# Editing an antibody against a cyanobacterial XRE-family regulator

The target was an XRE-family transcriptional regulator from Cyanophyceae, possibly just one domain of it. The binder was an antibody Fv, with each chain numbered sequentially. All structures and outcomes here were computed, and none was measured in the lab.

Target sequence: MPARTEGIADRLRGLRQRLGLSQQQLATQLGVSFRSVNRWENGHAVPLPLALKQIEKLQQELELETQSVLLQAQSSGSENA

Starting design: VH: QVQLVQSGGEVKKPGASVKVSCKASGYTSRLEYISWVRQAPGQGLEWMGWIFRYDGKTNYEQKFQGRVTMTTDTSTGTAYMELRSLTSDDTAVYYCARELLPLEPLLLHNGGYVWGQGTTVTVSS VL: DIQLTQSPDSLAVSLGERATINCKSSQSLLDSSSNKNFLAWYQQKPGQPPKLLIYWASNRFSGVPDRFSGSGSGTDFTLTISSLQAEDVAVYYCQQYFSSAHTFGGGTKVDIK

Modelled complex:
Amino acid sequence: MPARTEGIADRLRGLRQRLGLSQQQLATQLGVSFRSVNRWENGHAVPLPLALKQIEKLQQELELETQSVLLQAQSSGSENA
Amino acid sequence: QVQLVQSGGEVKKPGASVKVSCKASGYTSRLEYISWVRQAPGQGLEWMGWIFRYDGKTNYEQKFQGRVTMTTDTSTGTAYMELRSLTSDDTAVYYCARELLPLEPLLLHNGGYVWGQGTTVTVSS
Amino acid sequence: DIQLTQSPDSLAVSLGERATINCKSSQSLLDSSSNKNFLAWYQQKPGQPPKLLIYWASNRFSGVPDRFSGSGSGTDFTLTISSLQAEDVAVYYCQQYFSSAHTFGGGTKVDIK
């Protein structure tokens, strides 16, 4: 199994839950059917390259958002001990 | 602190179009919907649709299909909603609202759910 | 499309007493894989935009007083104000975001008796 799709079911489920989306909402965002997302998360299929690219881009964007918030918290934090 | 500032109220004649702007100040996220919701005088909230900032994907309520266009300008952080072929039934206050997708506590500190002040559109002959 | 029916249309409650607002969905809002109900509650005071109170049916949004609570699952949901305050006079809306549409209920007006 290529490294790009290794563990994709668990990674997708984790991403979707962090984004706060239902499977139906994620399917809409990716331009695919609900059945496709359900099958991917249950390990019955793997995403095609276009869908995988979209998934990976959403994951990257979530990580960038998290890093941005952490950097802002560091610059605006209060420091009294 | 995020604020959504909308363009000013407008008076339109039937058959005209209106384009309302919604500008975010402060932190913005690409992982958010900008929803448009209207409220006719004395009536409830009516969801019109959303646009996803990340990729510009839109989803419109069926009754507005063909009459509404939602866009964003990523360089200014401004969202737009254009409603065409206005009738008196379109008289309402139009709100934009930011719906940040990640509900993680760390990301919510950047103002996760915010509404604009509203834009009154009056359609009269 | 998912339809949300709120009841009652209006409600008058004495200060300090409990207010209960119901929202019924035409379809289940439960995402079984996450075990989350995709239902929110909003408060709107005259001349103001709505404010988020509750998301995922029962999670209070930041800064919302403890007297507001949400409950229910699937198709039947309840917003409870355990001890009504004067500032709670408003119209309350449920909203579903289970589907790609983010539709609202018809609203429930809460007044002081």

The starting antibody straddled the target's G20–S22 loop and nearby helices. Heavy-chain CDR-H1 lay along the helix carrying target E61 and E65, CDR-H2 reached target Q29 and L58, and CDR-H3 stretched from target R18 to L70. The light-chain loops met target R16, the loop itself, and Q23, Q25 and T28 just beyond it.

## 1. Heavy-chain G111Q

With heavy-chain G111Q, the prediction came out about level with the starting design. Neither glycine nor glutamine at this CDR-H3 position made lasting contact with the target, so the added side chain apparently had little to offer. The edit was not kept.

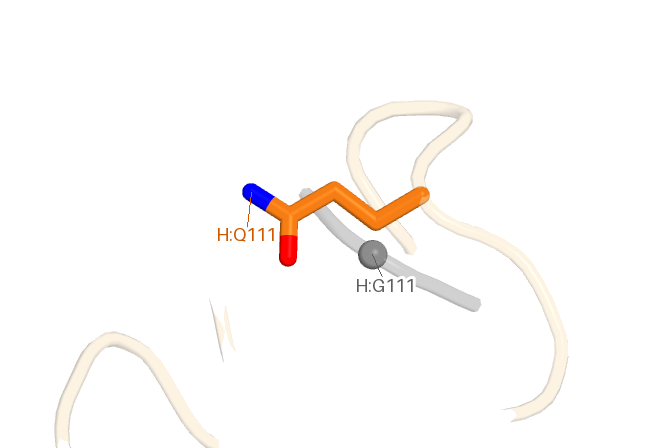
Heavy-chain G111Q, with no target residue near enough to draw; close-ups show old side chains in gray, new ones in orange and target residues in blue. Dashes in these pictures mark polar contacts in a single prediction; a bond that most other predictions lack is treated as absent in the text.

## 2. Heavy-chain F52R

Heavy-chain F52R came out behind in the prediction and was dropped. The CDR-H2 phenylalanine had rested against target Q29, whereas the arginine version could not be placed reliably. A flat, nonpolar ring may suit this spot better than a flexible, charged chain that is costly to remove from water.

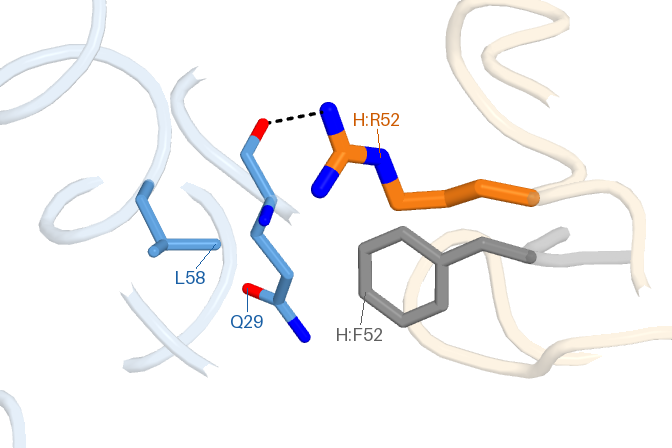
Heavy-chain F52R beside target Q29 and L58.

## 3. Heavy-chain Y27E, F52G and L103E

Together, heavy-chain Y27E, F52G and L103E made binding far less likely, by the model. Heavy-chain Y27 had hydrogen-bonded to target E65, F52 had leaned on target Q29, and L103 had grazed target R18. No dependable pose emerged. Placing an acid near E65 and deleting a ring were both plausible costs, but this design could not separate the edits, and none was kept.

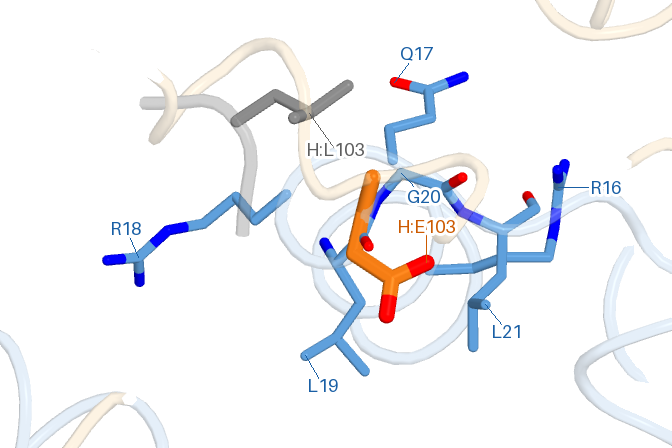
Heavy-chain L103E, overlaid on the earlier pose, near target R16 through L21.

## 4. Light-chain D31F

Light-chain D31F fell far behind in the prediction. The CDR-L1 aspartate had formed a salt bridge with target R16 and a hydrogen bond to the backbone of target Q23. A phenylalanine side chain can do neither, which may explain why the pose became uncertain. The starting design remained the running best.

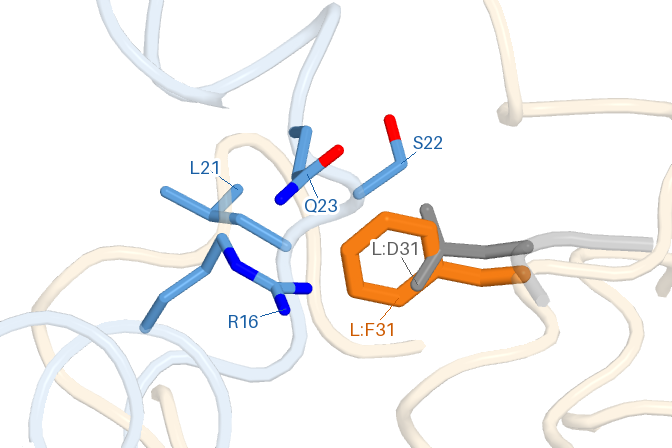
Light-chain D31F, overlaid on the earlier pose, near target R16, S22 and Q23.

## 5. Light-chain S33Y

Light-chain S33Y left the prediction essentially unchanged and was not adopted. In CDR-L1, serine's hydrogen bond to target R16 gave way to tyrosine's contacts with target R13 and Q23 and a hydrogen bond to target N42. CDR-H3 also gained contacts with target R18–G20 while losing one with L21. The gains and losses seem to have cancelled.

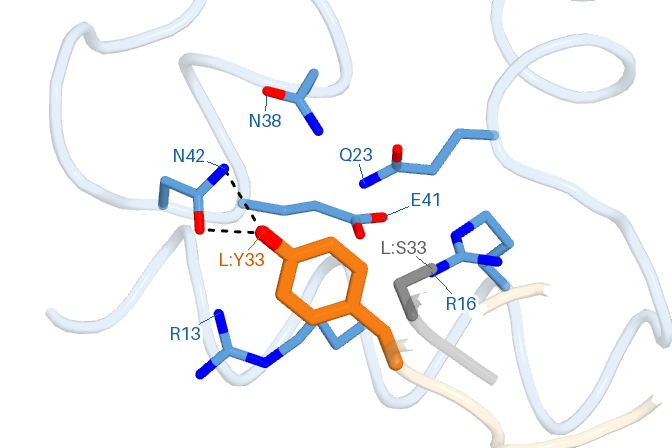
Light-chain S33Y among target R13, R16, Q23 and N42.

## 6. Heavy-chain R30A, F52I and Y54H

By the model, the design with heavy-chain R30A, F52I and Y54H was far less likely to bind. Heavy-chain R30 had formed a salt bridge with target E61, F52 had met target Q29, and Y54 had lain against target L58 and E61. Removing the charge and replacing both rings left the pose unresolved, with no single edit clearly to blame. All were discarded.

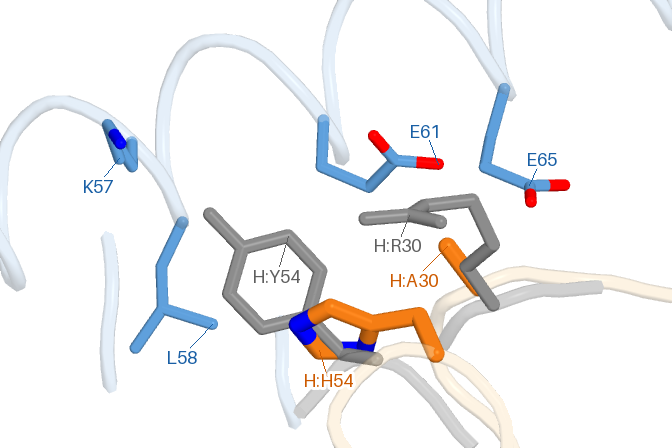
Heavy-chain Y54H and R30A, overlaid on the earlier pose, near target L58, E61 and E65.

## 7. Light-chain S34D

Light-chain S34D came out ahead in the prediction and became the running best. This CDR-L1 serine had only brushed target R16 and Q17. Aspartate formed a salt bridge with R16 and both touched and hydrogen-bonded to Q17, so an acid appeared well matched to this positive, polar patch.

Other contacts moved too. Heavy-chain F52 gained target L58 and heavy-chain L103 made a backbone hydrogen bond with target R18, while heavy-chain Y27 lost its bond to target E65.

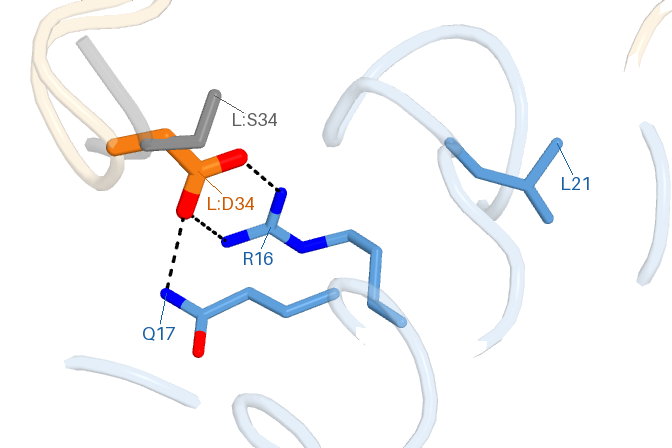
Light-chain S34D beside target R16 and Q17.

## 8. Light-chain D31E

Adding light-chain D31E made binding more likely, by the model, and this design took over as the running best. The longer acid kept the hydrogen bond to the target Q23 backbone and the contact with target S22, and now also lay against Q23. It gave up the salt bridge with target R16, and light-chain S33 lost contacts with target Q23 and E41. With light-chain D34 already paired with R16, position 31 may have been more useful nestled against Q23.

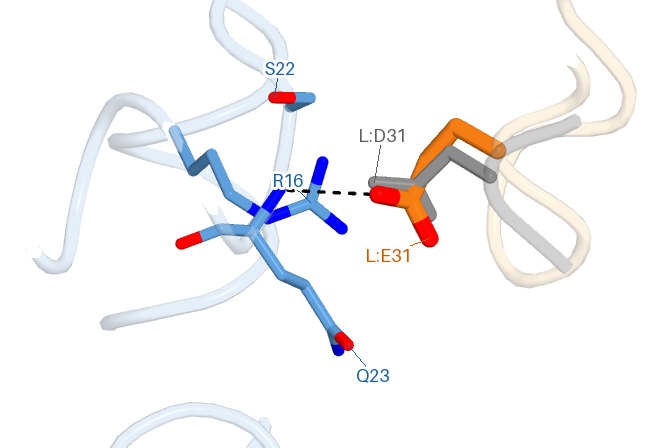
Light-chain D31E near target R16, S22 and Q23.

## 9. Heavy-chain L103E

On its own, heavy-chain L103E landed far behind the running best in the prediction and was set aside. The CDR-H3 leucine had skimmed target R18, L19 and G20, and the glutamate version had no reliable placement. Such light contacts did not explain so large a drop, especially with an arginine nearby. Perhaps the new charge, next to heavy-chain E104, unsettled the loop.

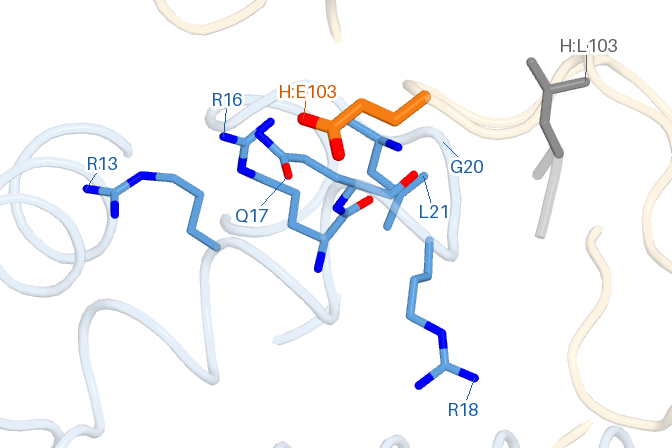
Heavy-chain L103E, overlaid on the earlier pose, near target R16, R18 and G20.

## 10. Light-chain E31L

Light-chain E31L was much less likely to bind, by the model, so glutamate stayed. It had touched target S22 and Q23 and hydrogen-bonded to the Q23 backbone, while leucine left the pose in doubt. Both nonpolar residues tried here had now fared badly, suggesting that the position needed the hydrogen-bond acceptor that either acid supplied.

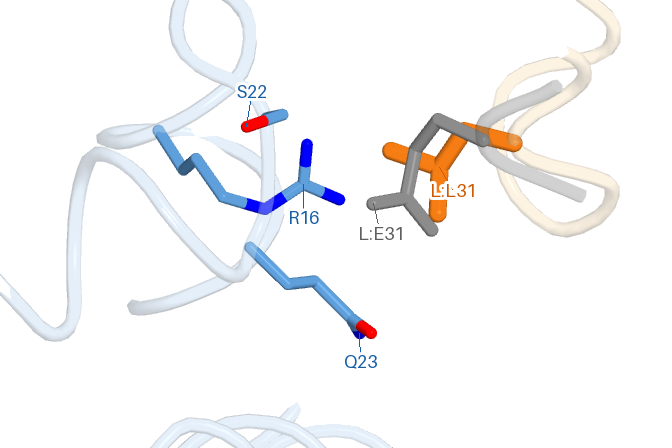
Light-chain E31L near target R16, S22 and Q23.

## 11. Heavy-chain P102Q and N110G, light-chain S100D

The combination of heavy-chain P102Q and N110G with light-chain S100D moved ahead in the prediction, and all three entered the running best. In CDR-L3, aspartate kept serine's contact with target T28 and added a hydrogen bond to it. In CDR-H3, position 102 lost its faint contacts with target L19 and G20, while the new glycine at 110 just reached G20.

The pose shifted: heavy-chain H109 settled against target R18 and L19, the light-chain S99 backbone bonded to target Q25, and heavy-chain W50 left T28. Removing a proline and adding a glycine may have let CDR-H3 rearrange, but no edit could be credited alone.

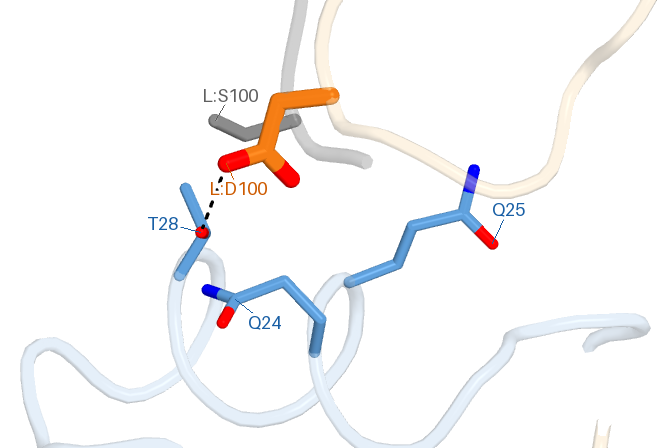
Light-chain S100D near target Q24, Q25 and T28.

## 12. Heavy-chain L103N

Heavy-chain L103N roughly tied with the running best in the prediction and was not carried forward. Leucine now only grazed target V69, and asparagine was similarly peripheral near target V69, L70 and A73. Heavy-chain L107 gained contact with V69 as heavy-chain H109 lost target R18. In this pose, a neutral polar residue seemed tolerable at 103.

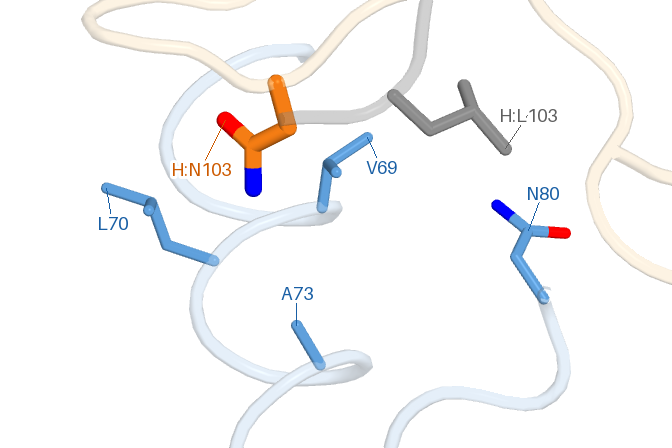
Heavy-chain L103N near target V69, L70 and A73.

## 13. Heavy-chain R30G, Y54A and L103W

Heavy-chain R30G, Y54A and L103W together trailed far behind in the prediction. The edits removed the salt bridge to target E61, took away the ring against target L58 and E61, and added bulk where leucine had brushed target V69. The model could not settle on a pose. Any of the three might have contributed, and none was retained.

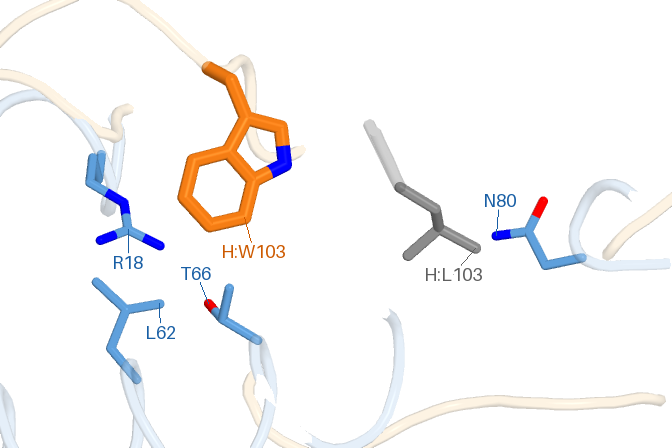
Heavy-chain L103W, overlaid on the earlier pose, near target R18, L62 and T66.

## 14. Heavy-chain F52A, E104R and L106W

With heavy-chain F52A, E104R and L106W, binding became far less likely, by the model, and the running best stood. Alanine lost phenylalanine's contacts with target Q29 and L58, and arginine lost glutamate's slight touch on target V69. Tryptophan lay against V69, where leucine had skimmed target R18 and T66. Heavy-chain Y27 regained target E65, but heavy-chain H109 lost R18. The missing ring was a plausible cause, though the charge reversal and extra bulk could also have mattered.

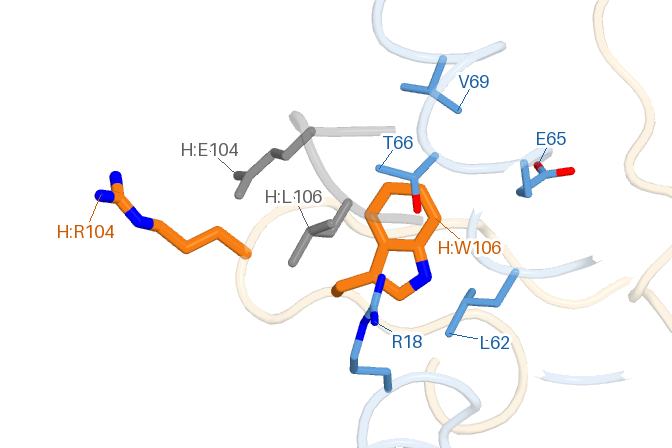
Heavy-chain L106W and E104R, with the old binder overlaid on the new pose, near target R18, T66 and V69.

## 15. Heavy-chain G111Q

Applied to the current running best, heavy-chain G111Q came out behind in the prediction and was dropped. Again neither residue held on to the target, but the pose shifted and heavy-chain H109 lost target R18 and L19. Since the same edit had been neutral earlier, glycine's flexibility may have mattered only in the rearranged CDR-H3.

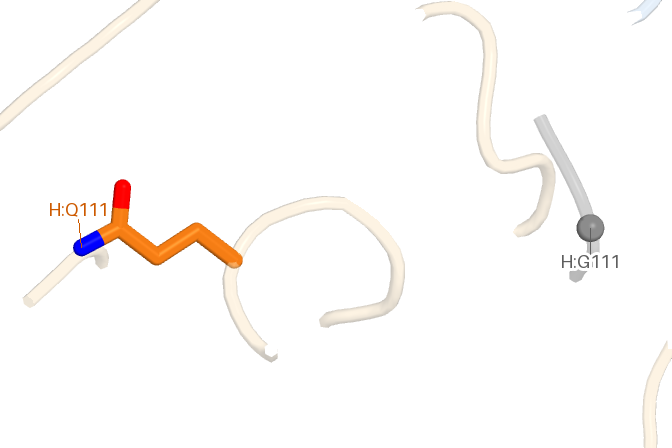
Heavy-chain G111Q, with the old binder overlaid on the new pose and no target residue close enough to draw.

## 16. Heavy-chain R30T

The prediction put heavy-chain R30T far behind, so arginine stayed. It had lain against target E61, formed a salt bridge with it, and bonded through its backbone to target E65. Threonine managed only a hydrogen bond to E61. The pose moved, and heavy-chain H109 lost target R18. A short, neutral side chain apparently could not replace arginine's reach and charge on this acidic helix.

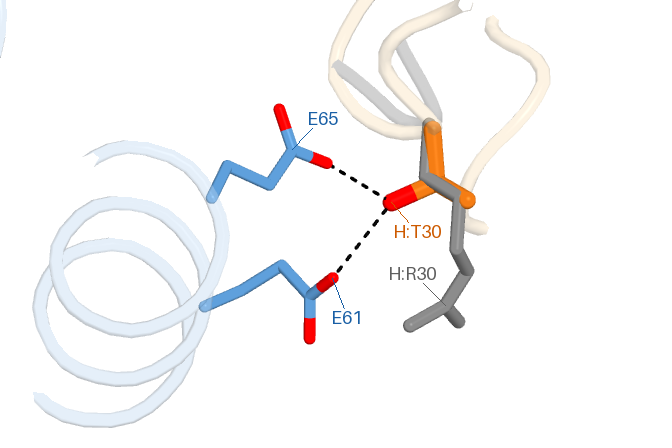
Heavy-chain R30T beside target E61 and E65.

## 17. Light-chain F98N

Light-chain F98N was far less likely to bind, by the model, and was not kept. This CDR-L3 position retained its backbone hydrogen bond to target S22 but lost the ring's contact with that residue. The heavy chain gained contacts with target E65 and T28, while heavy-chain Y33, Y54 and K57 lost contacts with target L21, L58 and Q29, respectively. The ring may have helped seat both chains.

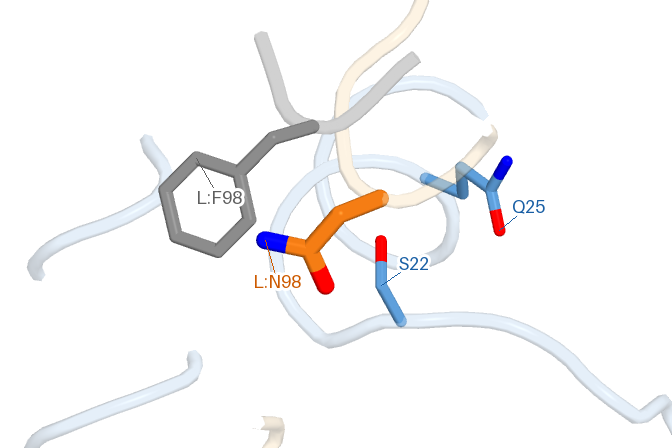
Light-chain F98N near target S22 and Q25.

## What the predictions favor against this target

The overall best was design 11, carrying light-chain D31E, S34D and S100D and heavy-chain P102Q and N110G. It came out far ahead of the start in the prediction, with a confidently modelled interface.

Final design: VH: QVQLVQSGGEVKKPGASVKVSCKASGYTSRLEYISWVRQAPGQGLEWMGWIFRYDGKTNYEQKFQGRVTMTTDTSTGTAYMELRSLTSDDTAVYYCARELLQLEPLLLHGGGYVWGQGTTVTVSS VL: DIQLTQSPDSLAVSLGERATINCKSSQSLLESSDNKNFLAWYQQKPGQPPKLLIYWASNRFSGVPDRFSGSGSGTDFTLTISSLQAEDVAVYYCQQYFSDAHTFGGGTKVDIK

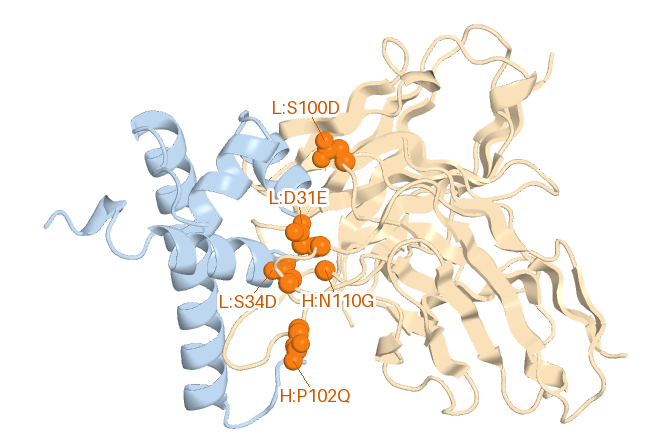
The final complex, with the target in pale blue, the binder in pale orange and side chains that differ from the start as orange spheres.

The predictions favored complementary charges on either side of the site: aspartate at light-chain 34 facing target R16 and Q17, and arginine at heavy-chain 30 facing target E61. Light-chain 31 did best with an acid bonding to the target Q23 backbone, preferably glutamate once light-chain D34 was present.

Between those anchors, they favored phenylalanine at light-chain 98 against target S22 and at heavy-chain 52 against target Q29 and L58. Heavy-chain Y54 against target L58 and E61, and light-chain D100 bonding to target T28, also belonged to the best interface, though neither was tested alone. In CDR-H3, the best design held heavy-chain H109 against target R18 and L19, apparently helped by glycine at 111.

The changes to avoid, by the model, were nonpolar residues at light-chain 31, glutamate at heavy-chain 103, and trading heavy-chain R30 or either phenylalanine for side chains lacking their charge or ring.